Designing an antibody Fv against a bacterial zinc-finger protein

The target was a bacterial protein annotated as a transcription factor zinc-finger domain-containing protein, possibly just one domain of it. Its sequence was: MAPQRYQCPVCGYPDLPEPPYTAESGASYDICPSCGFEFGYDDEARGVTFEEWRAKWVAGGMKWSSRGLSAPPGWDPAAQLRTLGVQ

The site was largely helical, with neighbouring strands and loops, and mixed acidic side chains with aromatic and aliphatic patches.

The starting antibody Fv was: VH: QVQLVQSGAEVKKPGASVKVSCKASGYTFTDSAIHWVRQAPGQGLEWMGYIKPEIDITKYAQNFQDRVTMTRDTSISTAYMELSRLRSDDTAVYYCARYYTPTGTEKLEIYWGQGTTVTVSS VL: DIVMSQSPSSLSASVGDRVTITCKSSQSLFFPHHGINALAWYQQKPGKSPKLLIYWASSLQSGVPDRFSGSGSGTDFTLTISSLQPEDFATYYCQQLKEGFTFGQGTKLEIK

A model of the two together, with the target as the first chain:
């Protein structure tokens, strides 16, 4: 059985190891490797919206954010983003 | 000029519910969290929770978890806080607030509503 | 919830005094990826909404006199007023901005 993975609500990245938010524990404080959003910091502490971060990431060319984790082979950020249905 | 305008004062009996509104203007409402804070007479500030309008996520302070509901209507840029099973120690001024750090700055901006007095009397 | 503990609960002081108020959190307020502590300080006068003085533990809000300063990190934080003025008699609150946005109990600063 494959481990459960979770989608980033900002950019659509499909393979977060933990849910970004839960009712029980709140934010994960994970950083999405695709768009760089930190759950609990950028939205809660700083008040930055998902739409504002997404727009900046898109305008900046949808670049892979993580320096420690390589982008998956064949990574297609536009296709990834379309899986959110926010167009 | 960000503004948060709250509904008017309320008088309630114990056991009732109250729903306070907070209408936002001067920014894009849908993705900014709205926090609710109350202050009983002569007492300190008490954080009640927030609502994030972009996803169906609320977070409530433990003391309010079973009595508070926070909702919003994006078509009119309005957040709501409903507190049920009121008791006399729920008498307070209730504030909505927007906490925001603009992109590209470290400056925290906080915008408060004018406050809504709720009186619960037997 | 992160519990915030302020001390003292009340304080009497004279104009010109140096005043310190402390705040402790039950969990670290530090964001290591950003190097910031998510802690704010407020002044509140009767009948008024709270006024932000300090954010991110040590950053002075625009229009706040520089006699106000904030320090500390992790779980231990201090608000200092270097030379107390008549308009500084108020109640002061800390607030954590990391998980929820809980407040300390407040410190009432009274004229001696």
């Amino acid at each position: 059985m494959a481990p459960q993975r979770y989608q980033c609500p900002v950019c659509g990245y499909p393979d977060l190891p933990e849910p970004p938010y839960t009712a029980e524990s709140g934010a994960s404080y994970d950083i999405c490797p695709s768009c760089g959003f930190e759950f609990g910091y950028d939205d809660e502490a700083r008040g930055v919206t998902f739409e504002e971060w997404r727009a900046k990431w898109v305008a900046g060319g949808m670049k892979w954010s993580s320096r420690g984790l390589s982008a998956p082979p064949g990574w297609d950020p536009a296709a990834q983003l379309r899986t959110l249905g926010v167009q | 000029q960000v503004q948060l305008v709250q509904s008017g004062a309320e008088v309630k009996k114990p056991g009732a519910s109250v729903k306070v509104s907070c209408k936002a203007s001067g920014y894009t409402f849908t993705d900014s969290a709205i926090h609710w804070v109350r202050q009983a007479p002569g007492q300190g500030l008490e954080w009640m929770g927030y609502i994030k309008p972009e996803i169906d996520i609320t977070k409530y302070a433990q003391n309010f978890q079973d009595r508070v509901t926070m909702t919003r209507d994006t078509s009119i840029s309005t957040a709501y806080m409903e507190l049920s099973r009121l008791r006399s120690d729920d008498t307070a001024v209730y504030y909505c607030a927007r906490y925001y750090t603009p992109t590209g700055t470290e400056k925290l901006e906080i915008y408060w509503g004018q406050g809504t007095t709720v009186t619960v009397s037997s | 919830d992160i519990v915030m503990s302020q001390s003292p609960s009340s304080l009497s002081a004279s104009v010109g005094d140096r005043v310190t108020i402390t705040c402790k959190s039950s969990q670290s307020l530090f964001f290591p990826h950003h190097g910031i502590n998510a802690l704010a300080w407020y002044q509140q006068k009767p009948g008024k909404s709270p006024k932000l003085l300090i954010y991110w533990a040590s950053s002075l809000q625009s229009g706040v006199p520089d006699r106000f300063s904030g320090s500390g990190s992790g779980t231990d934080f201090t608000l200092t007023i270097s030379s107390l003025q008549p308009e500084d008699f108020a109640t002061y609150y800390c607030q954590q901005l990391k998980e929820g946005f809980t407040f300390g109990q407040g410190t009432k600063l009274e004229i001696k």

Numbering runs sequentially along each chain; binder residues carry VH or VL, and all others are the target's. Every structure and outcome here was computed, and none was tested experimentally. At each step, a script mutated the running best.

Step 1 combined VH E54->N in CDR-H2 with VL H33->K in CDR-L1, and ranked worse. The original residues had rested against target F50 and I31, respectively. The variant could not be placed reliably, so the cause remained unclear.

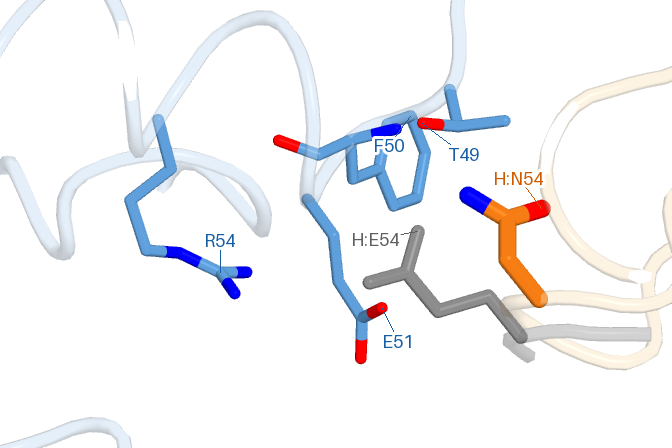
VH E54->N, overlaid on the earlier pose, with the old side chain gray, the new one orange, and target T49, F50, E51 and R54 blue. The close-ups each come from a single predicted structure, whose polar contacts are dashed; the description keeps to bonds found in a majority of the models.

Step 2 made VH T101->S in CDR-H3, VL H33->N, and VL E99->Q in CDR-L3. Predicted binding was essentially unchanged, and the starting design stayed. Serine kept a hydroxyl like the one VH T101 offered the backbone of target R46, but the pose was too uncertain to show whether that bond survived.

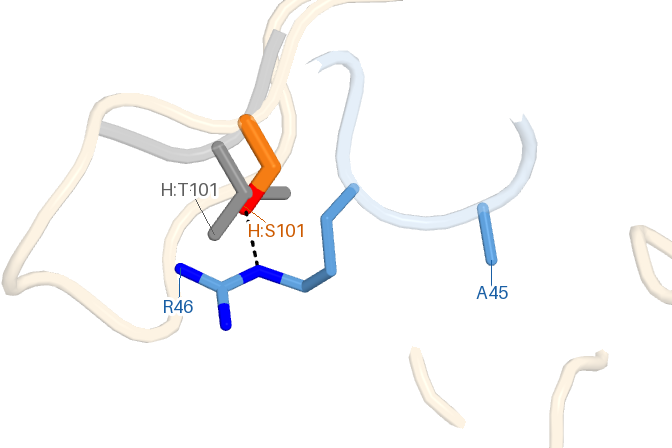
VH T101->S beside target A45 and R46.

Step 3, with VL H33->L, VL I36->V and VL E99->P, was a predicted loss. Valine shortened a CDR-L1 side chain that had touched target Y41, and proline may have constrained CDR-L3, but no dependable pose supported either explanation.

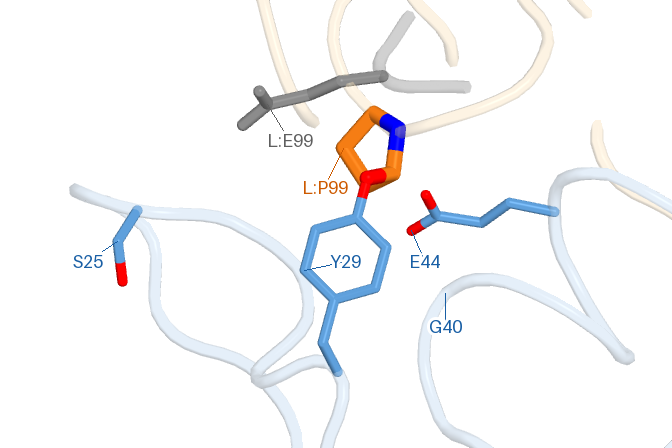
VL E99->P near target S25, Y29, G40 and E44.

Step 4 paired VH P102->I in CDR-H3 with VL H33->L and ranked worse. The proline had only grazed target R46, so it might have mattered for loop shape instead. The new contacts were unresolved.

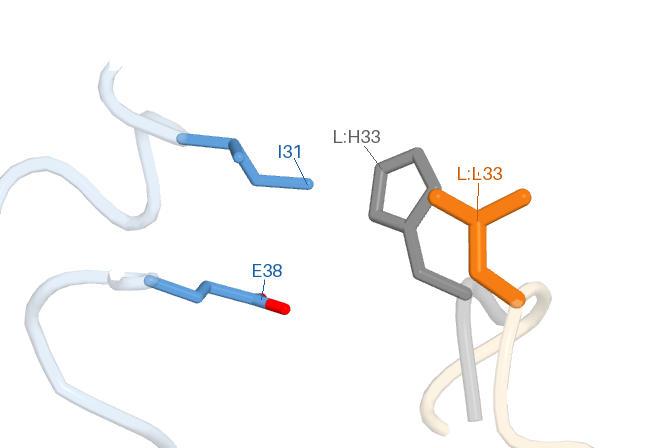
VL H33->L, overlaid on the earlier pose, near target I31 and E38.

Step 5 made a single CDR-H3 mutation, VH T103->L, and predicted binding improved. Threonine had hydrogen-bonded to target E52 and touched K56. Leucine lay across V48, E52, W53 and K56, while VH Y100 gained packing against E52. Even charged residues have nonpolar stems, and covering these alongside valine and tryptophan probably outweighed the hydroxyl's bond. This became the running best.

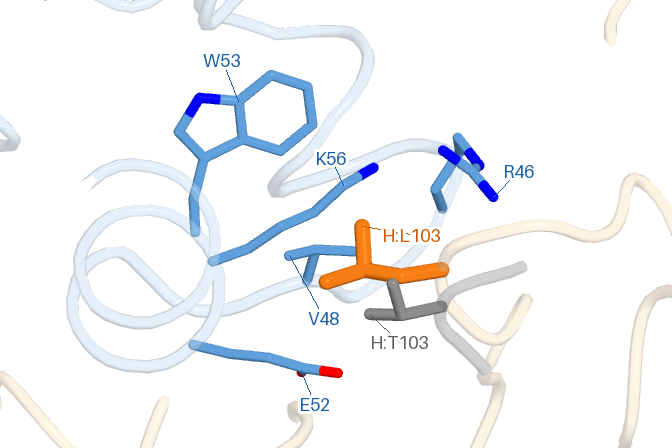
VH T103->L among target V48, E52, W53 and K56.

Step 6 introduced VH G104->D in CDR-H3 and VL L97->R in CDR-L3, a predicted gain that was carried forward. Where leucine had scarcely reached target A45, arginine packed against it and hydrogen-bonded to its backbone. The aspartate found no steady partner, and VH T101 lost some contact with R46. Arginine looked the likelier contributor, though it was not tested alone.

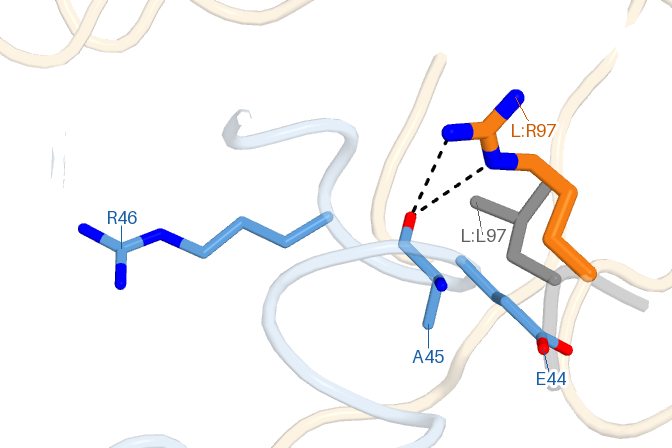
VL L97->R beside target E44, A45 and R46.

Step 7, VH K52->F in CDR-H2, ranked far worse. Lysine had formed salt bridges with target D43 and E44 while leaning on Y21. Phenylalanine packed against Y21, D43 and F50 but carried no charge, suggesting that this acidic patch needed a positive partner more than an aromatic ring.

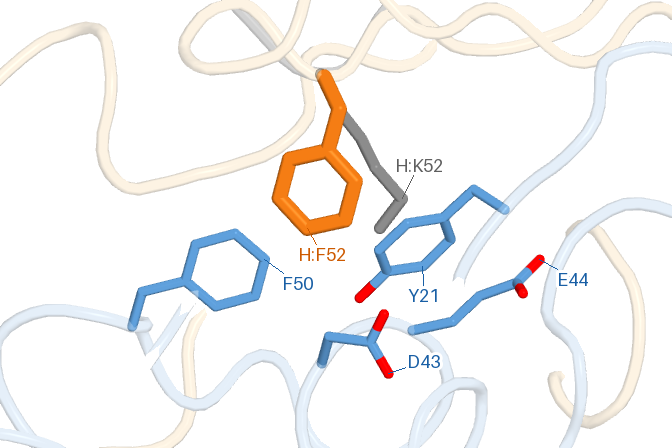
VH K52->F among target Y21, D43, E44 and F50.

Step 8 joined VH K52->F to VH Y100->F in CDR-H3, and predicted binding was sharply reduced. No trustworthy pose emerged, but chemically the pair removed both the lysine's charge and the hydroxyl that had bonded to target E52.

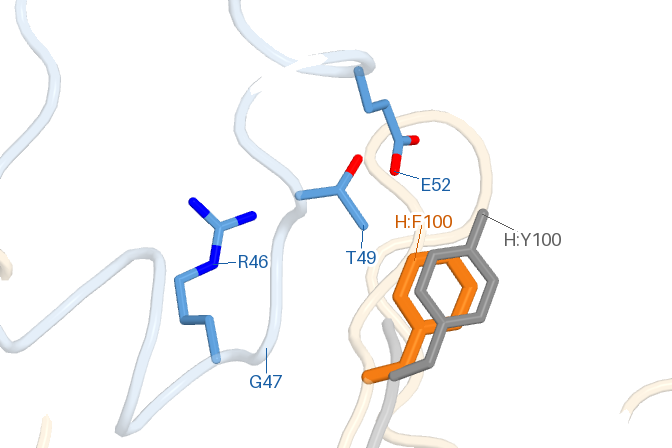
VH Y100->F near target R46, G47, T49 and E52.

Step 9 tried VH I55->L in CDR-H2 with VH Y100->F, and ranked worse. Leucine still touched target Y21, and phenylalanine still lay against T49 and E52. The hydrogen bond to E52 disappeared, although leucine's different shape could also have mattered.

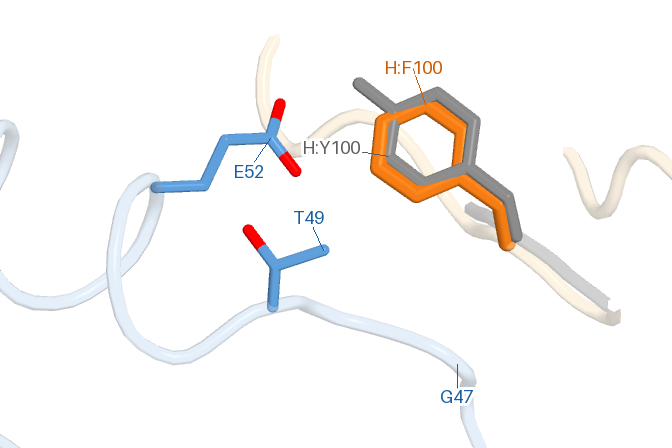
VH Y100->F beside target G47, T49 and E52.

Step 10 brought together VH A33->M in CDR-H1, VH Y100->F, and VL F101->H in CDR-L3. They were predicted to stabilize the complex, and all were kept. Methionine reached target D43 and E44, where alanine had made no lasting contact. Histidine replaced packing against E44 with a hydrogen bond to its backbone. VL G100 also bonded to E44, while VH K52 lost its bridge there. VH F100 retained the ring contacts, so the hydroxyl appeared dispensable in this combination.

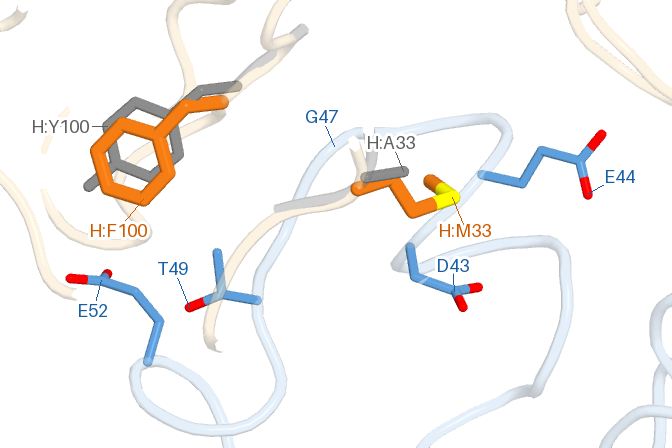
VH Y100->F and VH A33->M with target D43, E44, T49 and E52.

Step 11, VH T58->S in CDR-H2 with VH L103->S, reduced predicted binding. Either residue at VH 58 merely brushed target A23. Serine at VH 103 kept a backbone hydrogen bond to E52 but gave up all of leucine's packing, the more plausible cause.

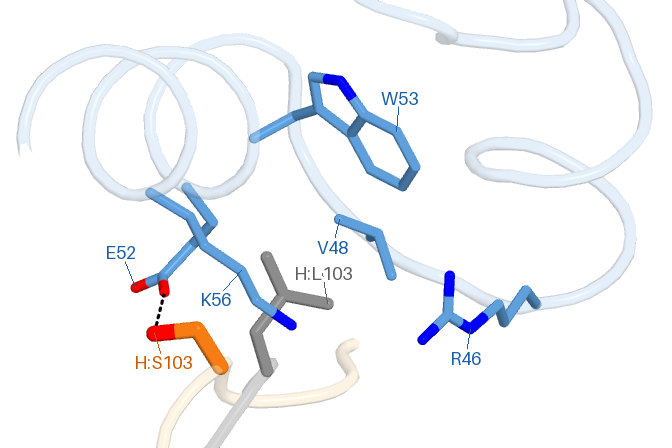
VH L103->S among target V48, E52, W53 and K56.

Step 12 changed CDR-H3 through VH F100->Y, VH P102->V and VH L103->T, for a large predicted loss. Tyrosine and threonine each added a hydrogen bond to target E52, and valine hardly engaged it. However, contact with W53 and K56 vanished at VH 103, and VH T101 stopped packing against G47. Extra hydrogen bonds apparently could not compensate.

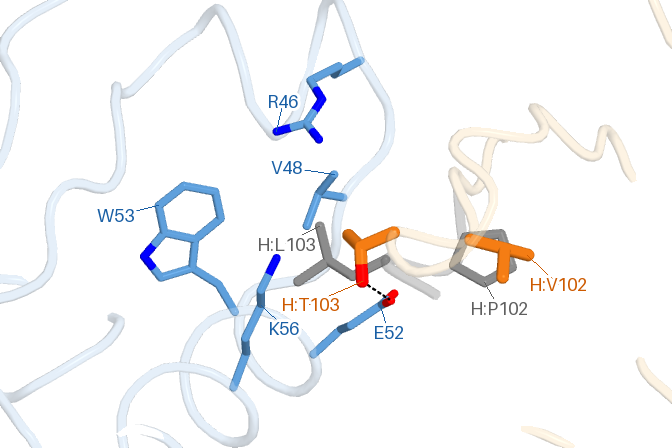
VH L103->T and VH P102->V near target R46, V48, E52, W53 and K56.

Step 13 combined VH I57->Y in CDR-H2 with VL H33->R, ranked better, and became the running best. Tyrosine preserved the contact with target Y21 and extended to T22, hydrogen-bonding to its backbone. The histidine had by then no steady partner, whereas the longer arginine lay against I31 and formed a salt bridge with E38. VH K59 also gained a bridge to E44. Either mutation, or both, could have been responsible.

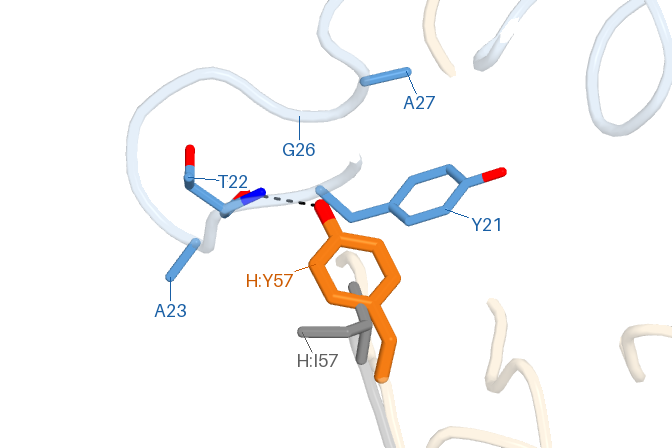
VH I57->Y beside target Y21, T22, A23, G26 and A27.

Step 14, VH F100->R alone, was predicted to destabilize the complex greatly. Arginine gained a salt bridge with target E52 but lost the ring's packing against T49 and E52. Neighbouring VH T101 shifted its contacts from G47 and V48 to R46. Here a flat packing surface seemed to matter more than complementary charge.

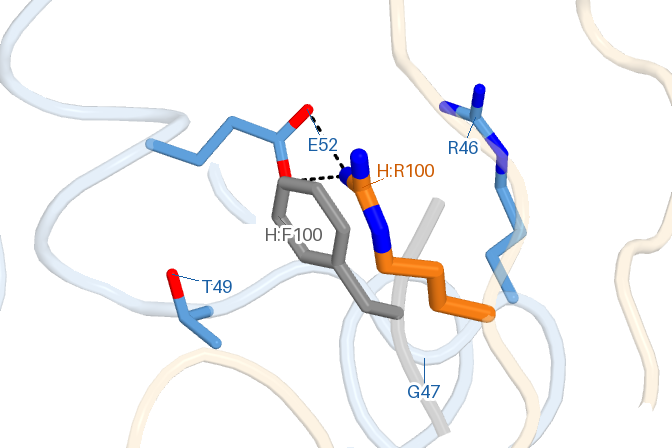
VH F100->R near target R46, G47, T49 and E52.

Step 15 made VH T28->I in CDR-H1, VL H34->F in CDR-L1, and VL R97->K, and ranked far worse. Isoleucine only skimmed target E51. Phenylalanine stayed against Y41 but lost histidine's hydrogen bond to E38, and lysine touched A45 without arginine's bond to its backbone. Those missing bonds were plausible causes, though their effects could not be separated.

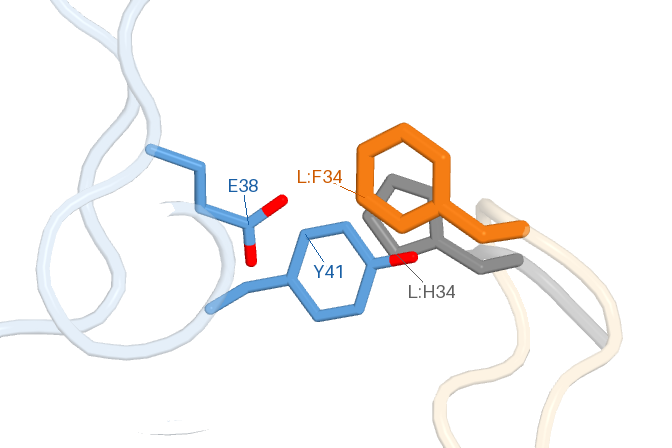
VL H34->F beside target E38 and Y41.

In step 16, VH S32->Y in CDR-H1 and VH Y99->N in CDR-H3 greatly reduced predicted binding. The new tyrosine packed against target T49, which serine had only grazed, but VH F100 lost that same contact. VH T101 also lost V48, and VL W56 lost Y41. VH 99 hardly met the target in either form, so crowding or weakened loop support might have been responsible.

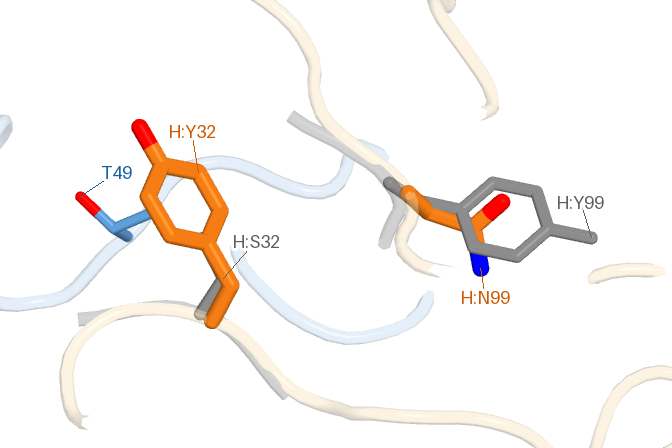
VH S32->Y and VH Y99->N near target T49.

Step 17 paired VH I55->P with VH L103->I, giving a predicted loss. Proline kept target F50 but let go of Y21, and isoleucine missed V48. The salt bridges from VH K52 to D43 and from VH E54 to R54 also disappeared, perhaps because proline reshaped CDR-H2.

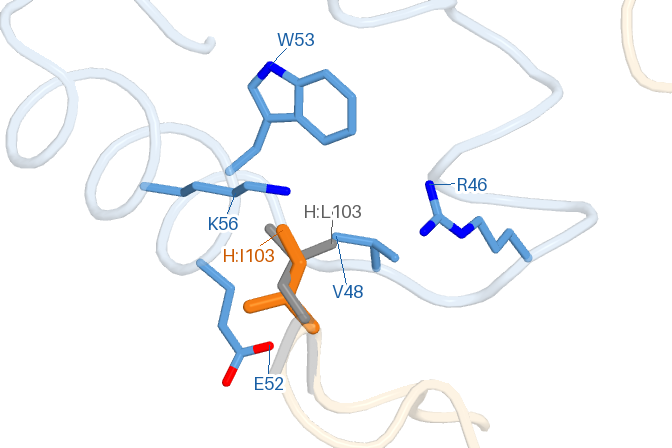
VH L103->I among target V48, E52, W53 and K56.

Step 18, VH T28->P with VL K98->N in CDR-L3, left predicted binding about the same and was not kept. VH 28 had no steady target contact before or after. VL 98 bonded to target Y29 through its own backbone, which probably explained why the side chain could change.

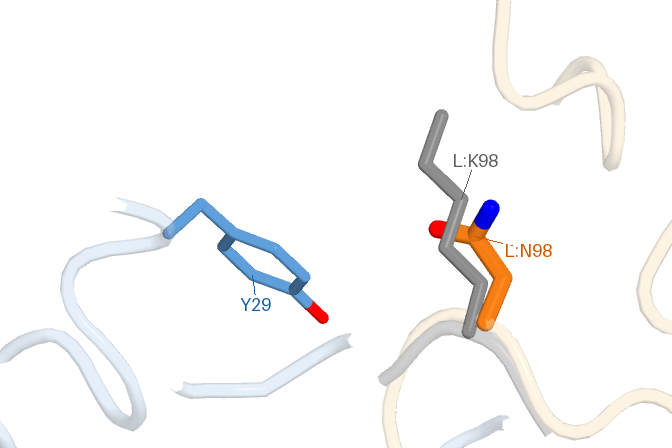
VL K98->N beside target Y29.

The overall best was the design from step 13, which ranked far better than the start. It carried VH A33->M, VH I57->Y, VH Y100->F, VH T103->L and VH G104->D, together with VL H33->R, VL L97->R and VL F101->H.

Its sequence was: VH: QVQLVQSGAEVKKPGASVKVSCKASGYTFTDSMIHWVRQAPGQGLEWMGYIKPEIDYTKYAQNFQDRVTMTRDTSISTAYMELSRLRSDDTAVYYCARYFTPLDTEKLEIYWGQGTTVTVSS VL: DIVMSQSPSSLSASVGDRVTITCKSSQSLFFPRHGINALAWYQQKPGKSPKLLIYWASSLQSGVPDRFSGSGSGTDFTLTISSLQPEDFATYYCQQRKEGHTFGQGTKLEIK

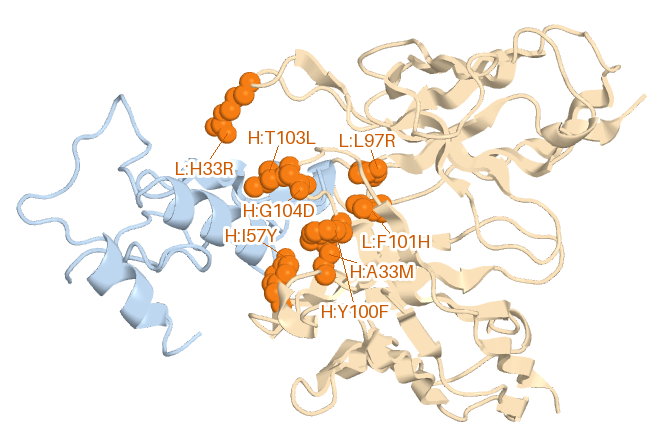
The final complex, with the target pale blue, the binder pale orange, and side chains that differ from the start as orange spheres.

Taken together, the predictions favored leucine at VH 103 over target V48, E52, W53 and K56, an aromatic ring at VH 100 against T49 and E52, and lysine at VH 52 beside D43. Single mutations supported each of these. With less certainty, because they arrived in combinations, the predictions favored methionine at VH 33 reaching D43 and E44, arginine at VL 33 pairing with E38, and side chains that bonded to the target's backbone: VH Y57, VL R97 and VL H101.

The changes to avoid were small polar residues at VH 103, charge in place of the ring at VH 100, and a ring in place of the charge at VH 52. Removing the hydrogen bond from VL H34 or crowding VH F100 also looked risky. Acidic as this site was, the predictions favored added positive charge only where it left the main nonpolar packing in place.